The target is a glyoxalase/bleomycin resistance protein/dioxygenase.

Target sequence: MNKVVHFEIPFDDESRAQKFYQDVFGWQITKFPEMDYYLATTTPSDENMKPKEPGAINGGLLKKDPTGEHPVIVIDVPSVDEHISKVESAGGKTIMPKIQVGDFGLYARVADTEGNVIGIWQTLKAC

Starting binder: GSSFSRDEVLAILVLILNQFRKFLYNEEKFEKILKSDSPIAKKAAKFMVDIFKKNLDVLYDYYKNRGLDDVSKEEFEEAIERLKKKQ

Co-folded model of the target and the binder:
Amino acid sequence: MNKVVHFEIPFDDESRAQKFYQDVFGWQITKFPEMDYYLATTTPSDENMKPKEPGAINGGLLKKDPTGEHPVIVIDVPSVDEHISKVESAGGKTIMPKIQVGDFGLYARVADTEGNVIGIWQTLKAC
Amino acid sequence: GSSFSRDEVLAILVLILNQFRKFLYNEEKFEKILKSDSPIAKKAAKFMVDIFKKNLDVLYDYYKNRGLDDVSKEEFEEAIERLKKKQ
């Protein structure tokens, strides 16, 4: 089974979205300086922003644009190349081909059979 | 070392895909991030340029196919190089 490790939620109005998730769900929302991006901590997390509770995930809030108009989940996979092939064989398609993210991992964006865009992530350097 | 946690990398990755193109033509805003008191924001700024340079063809095509950039690939690369020199 491949787990969800991250999510992104787009907003139109940053104050309104921040207040909603803080008031309704108690999330901790922290803005990146000079960016329209907010780290969303959904559960008590360690110093590396990792959830302390099993099954919990953290994510972000970001300004809507044509690259992110809908929520996106990120699924952790053992091989981006292999999973791109599985996605395409199952009736999905590649939206953004594999990119290398430093020495940390590989990432791609794909669409499922329903047209939802999701991320797939492969960790390269286990720590 | 300057390592990132996995959660930091995932946050930076989404910033790259959604936000970085805004900095390509606003060097003052990019410099402001480099001068930030936030360790993660400074790490993100340096990392974004390197990721864009490493993956230039894929990211250029991704943005162009979505109608987000009307510049040539050469102009896109030159913009990334200008940000690289700010570091």

All structures and outcomes here come from computer prediction, not from experiment.

## Mutant 1

The binder receives p.Val9Met + p.Lys32Arg + p.Asn55Trp. Val9 packs against target Phe104 and Trp121, Lys32 meets target Glu34, and Asn55 rests on target Ile99 and Gln100, hydrogen-bonding to the latter's backbone.

The mutant scores far below the starting design, which remains the incumbent. It cannot be docked reliably, so the cause is uncertain, though tryptophan may be too bulky to replace Asn55.

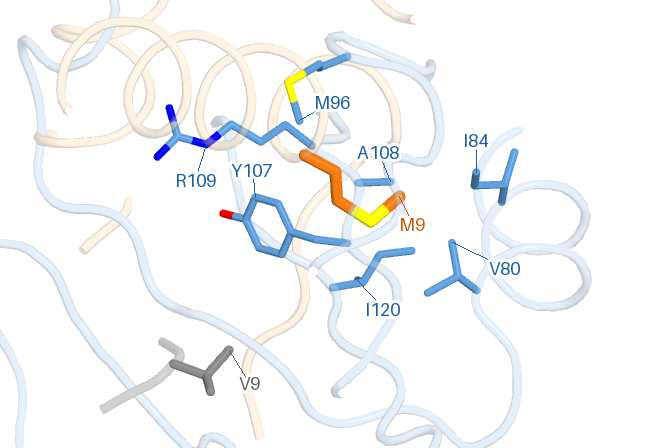
p.Val9Met overlaid on the earlier pose, with the old side chain gray, the new one orange and target residues including Met96, Tyr107 and Arg109 blue. Only one of the repeated predictions is pictured each time, with dashes for its possible hydrogen bonds; the text counts only contacts that most of the models share.

## Mutant 2

In p.Leu17Trp + p.Ser38Phe + p.Asn55Met, Asn55 changes again, along with Ser38, beside target Pro33, and Leu17, which lies against target Met96, Tyr107 and Arg109.

The swaps are predicted to destabilize the complex severely and are dropped. No trustworthy pose emerges. Both mutants so far remove the Asn55 amide, making it a suspect, but neither isolates it.

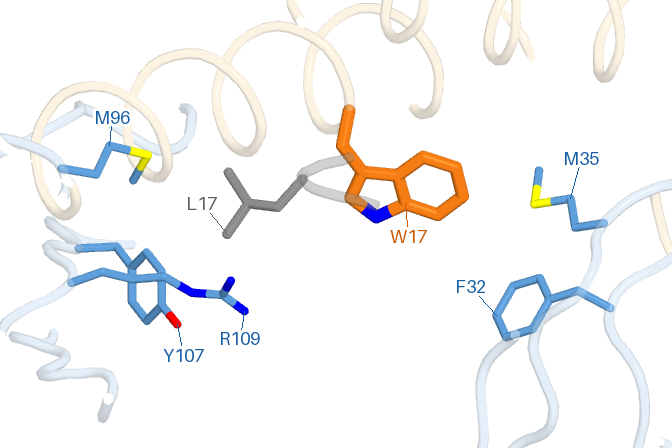
p.Leu17Trp overlaid on the earlier pose, with target Met96, Tyr107 and Arg109.

## Mutant 3

Next is p.Leu15Met + p.Ile40Val + p.Tyr62Phe. On the target, Leu15 touches Phe32, Met35 and Tyr37, Ile40 touches Phe32, and Tyr62 covers Ile95 and Met96.

The prediction is essentially unchanged, and the incumbent stays. Met15 and Val40 keep the same partners, while Phe62 trades target Ile95 for Thr67. These patches seem to accept similar hydrophobic groups.

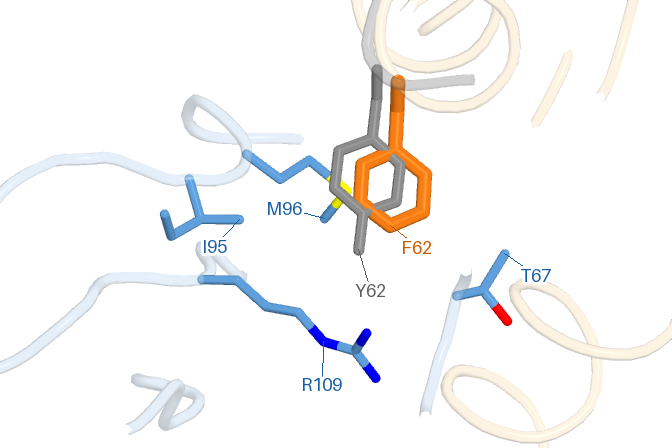
p.Tyr62Phe with target Thr67, Ile95 and Met96.

## Mutant 4

The swaps p.Asp7Val + p.Lys32Ile + p.Ala44Gly alter Lys32, against target Glu34, and two marginal contacts: Asp7 near target Met49 and Ala44 near target Phe32 and Met35.

This poorer predicted binder is discarded. Val7 packs against target Met49, but Ile32 loses its hold on the target. Glycine may also loosen the binder's third helix.

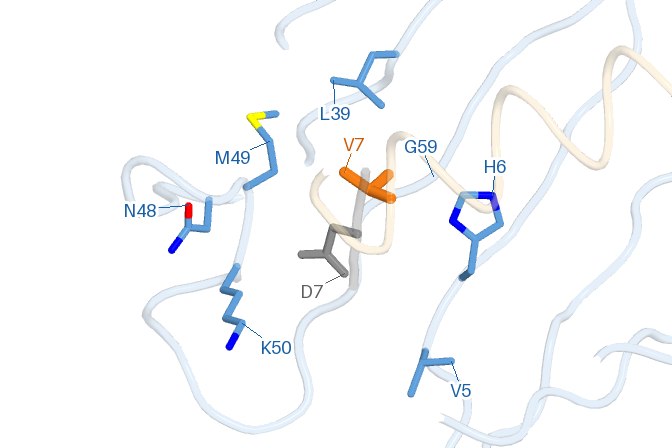
p.Asp7Val with target His6, Asn48 and Met49.

## Mutant 5

With p.Val9Leu + p.Leu10Val + p.Ala41Arg, the changes fall on Val9, against target Phe104 and Trp121; Leu10, against target Val5, His6 and Trp121; and Ala41, against target Pro33.

The mutant underperforms in silico and is set aside. Arg41 gains a salt bridge to target Glu34, but binder residues 17 and 18 lose their hydrogen bonds to target Thr67. Resizing two neighbors may have shifted the first helix.

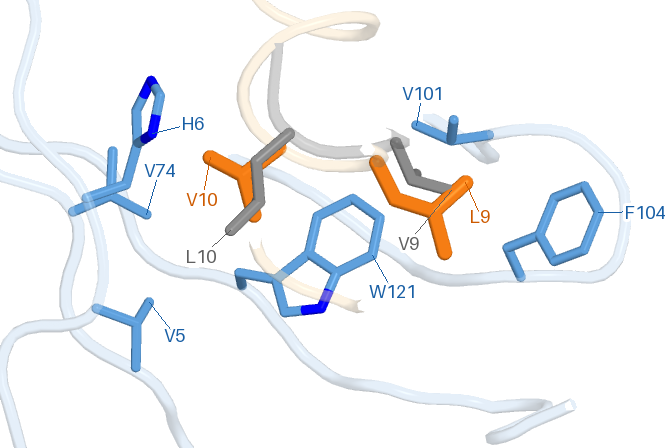
p.Leu10Val and p.Val9Leu with target His6, Phe104 and Trp121.

## Mutant 6

Here the swaps are p.Ile33Leu + p.Ser36Pro + p.Leu68Phe. Ile33 contacts target Glu34 and Met35, Ser36 grazes target Pro33, and Leu68 leans on target Pro66.

It comes out behind in the prediction and is not kept. Leu33 retains both partners, whereas Pro36 and Phe68 make no lasting target contact. Either could have disturbed its binder loop.

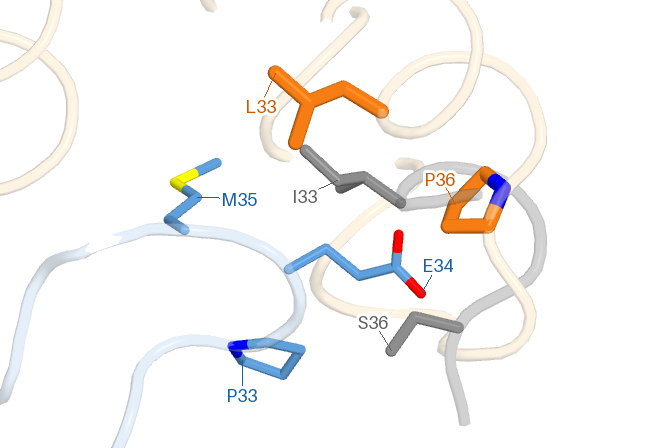
p.Ile33Leu and p.Ser36Pro with target Pro33, Glu34 and Met35.

## Mutant 7

A single swap, p.Tyr62Val, replaces the ring covering target Ile95 and Met96.

It scores below the incumbent, so tyrosine stays. Val62 reaches only target Met96, and nearby binder residues Tyr63 and Arg66 lose contacts with target Thr67 and Pro66. Since phenylalanine was tolerated, the ring's bulk probably matters more than its hydroxyl.

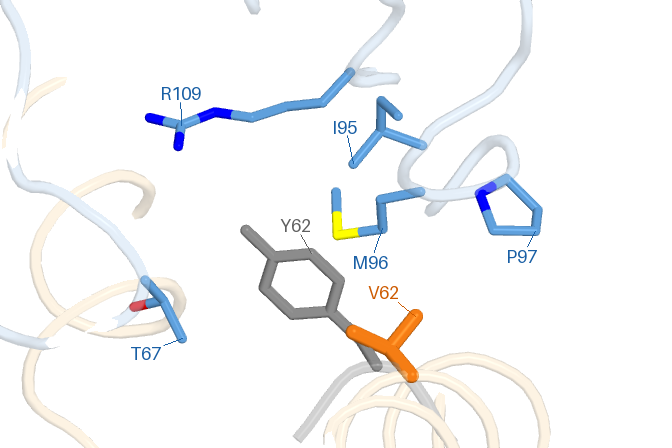
p.Tyr62Val with target Thr67, Ile95 and Met96.

## Mutant 8

The swap p.Leu68Val shortens the loop residue leaning on target Pro66.

The two designs are about level in silico, and leucine is retained. Val68 touches target Pro66 and Thr67, suggesting that a smaller aliphatic group suffices at this edge.

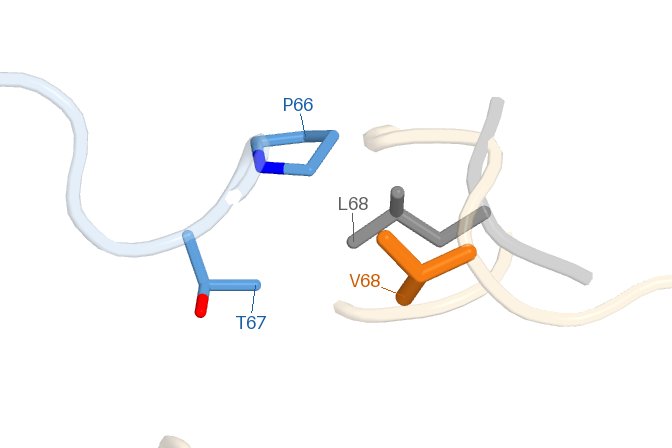
p.Leu68Val with target Pro66 and Thr67.

## Mutant 9

In p.Leu15Ile + p.Arg21Pro + p.Ile33Pro, Leu15 starts against target Phe32, Met35 and Tyr37, Arg21 skims target Asp65 and Pro66, and Ile33 meets target Glu34 and Met35.

Predicted binding hardly moves, leaving the incumbent in place. Ile15 and Pro33 each lose a partner but keep target Met35, and Pro21 sits clear of the target. The contacts do not explain why two helical prolines are tolerated.

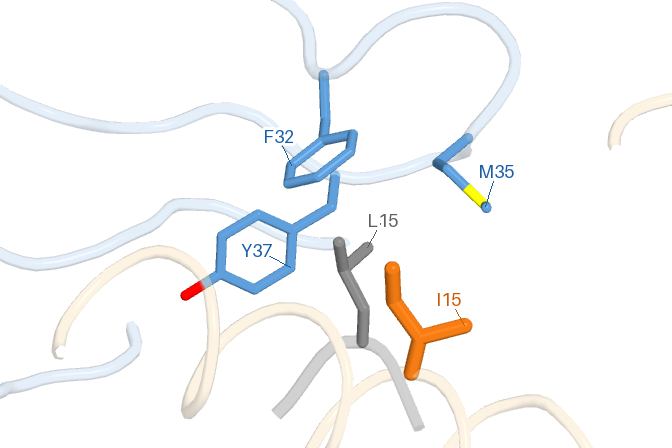
p.Leu15Ile with target Phe32, Met35 and Tyr37.

## Mutant 10

The swap p.Leu10Met changes the first-helix residue lying against target Val5, His6 and Trp121.

It is predicted to stabilize the complex and becomes the incumbent. Met10 keeps target His6 and Trp121, while binder Glu8, Ser36 and Ile40 gain contacts along target Phe32 to Glu34. Binder Ser5 loses its hydrogen bond to target Asn48. Flexible, unbranched methionine may let the binder settle differently.

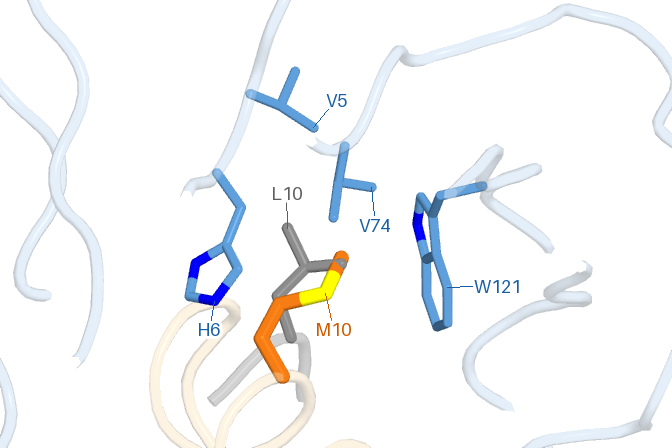
p.Leu10Met with target Val5, His6 and Trp121.

## Mutant 11

Onto Met10 come p.Ser5Asn + p.Asp7Glu + p.Val14Ser. Ser5 and Asp7 only brush the target around Met49, while Val14 contacts target Glu8, Tyr37 and Leu62.

The mutant comes out ahead in the prediction, and all three swaps carry forward. Asn5 packs against target Asn48 and Met49, Glu7 hydrogen-bonds to target His6, and Ser14 to target Glu8. Longer reach and a hydroxyl beside a carboxylate plausibly help, though their shares cannot be separated.

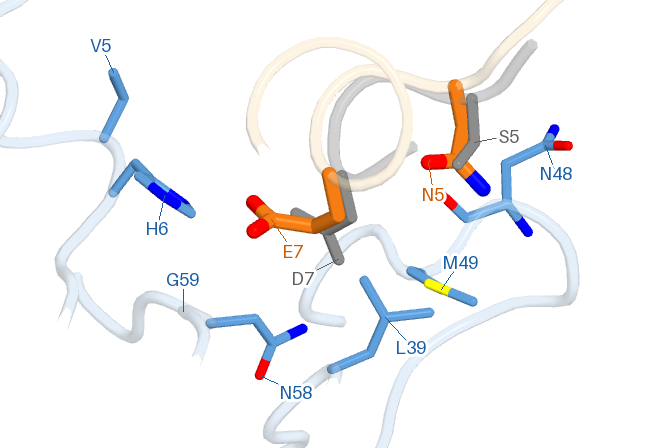
p.Asp7Glu and p.Ser5Asn with target His6, Asn48, Met49 and Asn58.

## Mutant 12

The next set is p.Asn18Asp + p.Ala45Arg + p.Ile51Val. Asn18 touches target Leu62 and hydrogen-bonds to target Thr67; Ala45 and Ile51 just graze target Met35 and Val101, respectively.

It underperforms the incumbent in silico and is dropped. Asp18 forms a salt bridge with target Arg109 but also approaches target Glu8, so repulsion may outweigh the gain. Arg45 and Val51 contribute little contact.

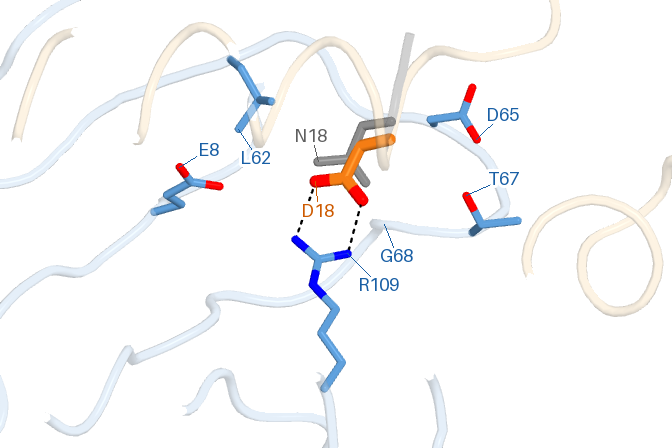
p.Asn18Asp with target Glu8, Asp65, Thr67 and Arg109.

## Mutant 13

The swap p.Ala44Phe enlarges a third-helix residue that now sits against target Phe32.

The result is a poorer predicted binder, so alanine stays. Phe44 adds target Met35, but binder Glu8 loses target Phe32, and binder Ile40 and Ala41 lose target Pro33. The ring probably wedges the surfaces apart.

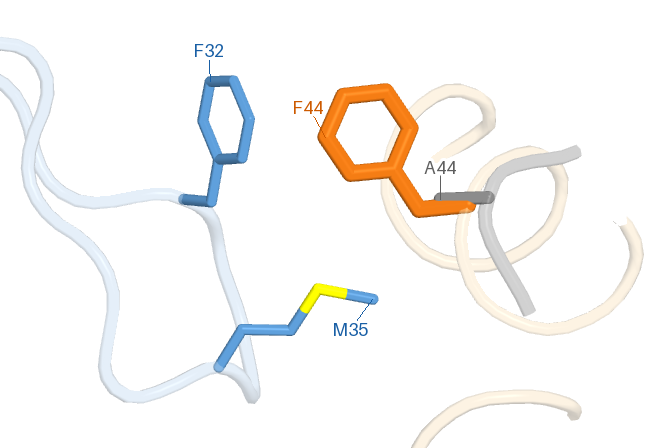
p.Ala44Phe with target Phe32 and Met35.

## Mutant 14

With p.Phe47Leu, the binder exchanges a ring that spans target Val101, Gly102 and Phe104.

It scores about even with the incumbent and is not adopted. Leu47 keeps only target Phe104, but binder Ile51 now packs against target Val101, perhaps compensating.

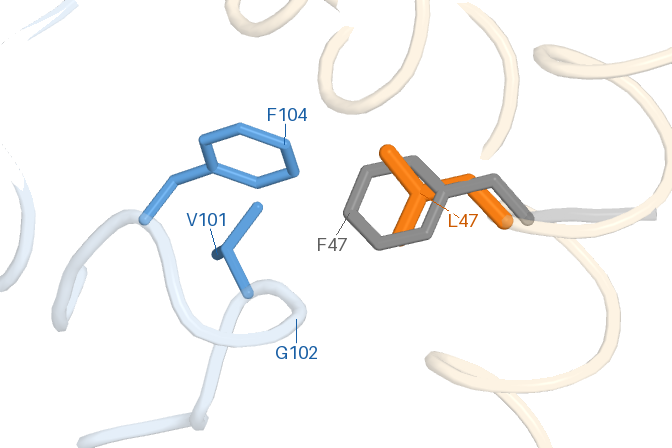
p.Phe47Leu with target Val101, Gly102 and Phe104.

## Mutant 15

The swaps p.Ser14Leu + p.Leu17Gln + p.Asn18Gln cluster on the first helix. Ser14 and Asn18 hydrogen-bond to target Glu8 and Thr67, respectively, and Leu17 lies against target Met96, Tyr107 and Arg109.

The mutant falls far behind in the prediction and is discarded. Both hydrogen bonds vanish, although Gln17 forms one with target Arg109 and Gln18 with the backbone of target Lys63. Leu14 now presses on target Glu8, and Leu17's packing is gone, so a mismatch in polarity is a likely cause.

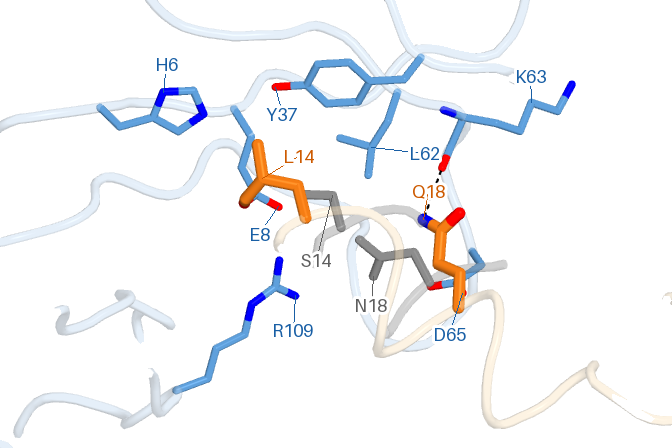
p.Ser14Leu and p.Asn18Gln with target His6, Glu8, Lys63 and Asp65.

## Mutant 16

In p.Arg6Phe + p.Asn18Arg + p.Phe23Tyr, Arg6 starts against target Val5, Asn18 contacts target Leu62 and Thr67, and Phe23 has no persistent partner.

This combination outperforms the incumbent in silico and replaces it. Phe6 spreads over target Val5, His6, Trp121 and Cys127. Arg18 forms salt bridges with target Glu8 and Asp65, despite nearby target Arg109, and Tyr23 hydrogen-bonds to target Asp36. Any of the three could contribute, but a long cation plausibly suits that acidic pair better than aspartate or glutamine did.

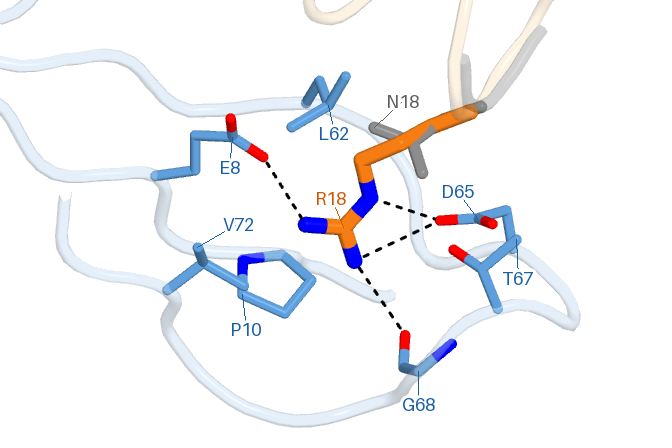
p.Asn18Arg with target Glu8, Leu62, Asp65 and Gly68.

## Mutant 17

The swaps are p.Leu15Ile + p.Lys53Ala + p.Leu56Arg. Leu15 now touches target Met35, Asp36 and Tyr37, while Lys53 and Leu56 do not engage the target.

Predicted stability is much the same, and the incumbent stands. Ile15 keeps target Met35 and Tyr37, apparently enough, and the other two positions remain off the interface.

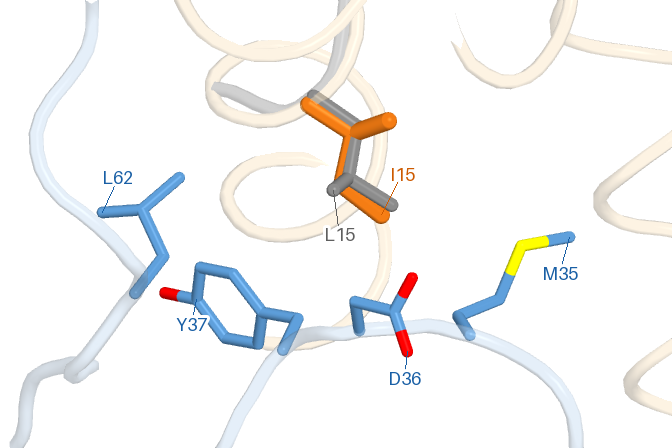
p.Leu15Ile with target Met35, Asp36 and Tyr37.

## The resulting design

Mutant 16 is the best overall, a far better predicted binder than the start, with a confidently modelled interface. It carries p.Ser5Asn + p.Arg6Phe + p.Asp7Glu + p.Leu10Met + p.Val14Ser + p.Asn18Arg + p.Phe23Tyr.

Final binder: GSSFNFEEVMAILSLILRQFRKYLYNEEKFEKILKSDSPIAKKAAKFMVDIFKKNLDVLYDYYKNRGLDDVSKEEFEEAIERLKKKQ

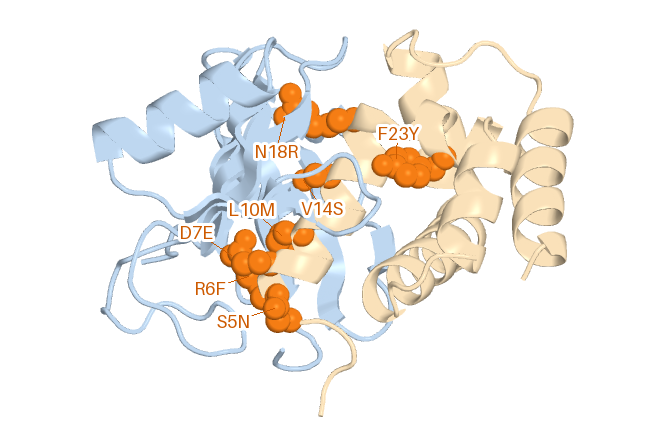
The final complex, with the target pale blue, the binder pale orange and side chains that differ from the start as orange spheres.

## What the target wants

The predictions favor a first helix that mixes hydrophobic and polar contacts. Binder Phe6, Val9 and Met10 cover target Trp121, Leu17 meets target Met96 and Tyr107, and leucine, isoleucine or methionine at 15 meets target Met35 and Tyr37. Binder Glu7 pairs with target His6, Ser14 with target Glu8, Arg18 with target Glu8 and Asp65, and Tyr23 with target Asp36. Of the adopted swaps, only Met10 was tested alone.

On the third helix, the predictions favor small alanine at 44, an aromatic ring at 62 and, tentatively, Asn55 against the backbone of target Gln100. Binder positions 47 and 68 accept smaller hydrophobic groups.

The clearest things to avoid are bulk at binder position 44 and valine at 62. Combined swaps also caution against an acid at 18, leucine at 14, and replacing Leu17 or Asn55.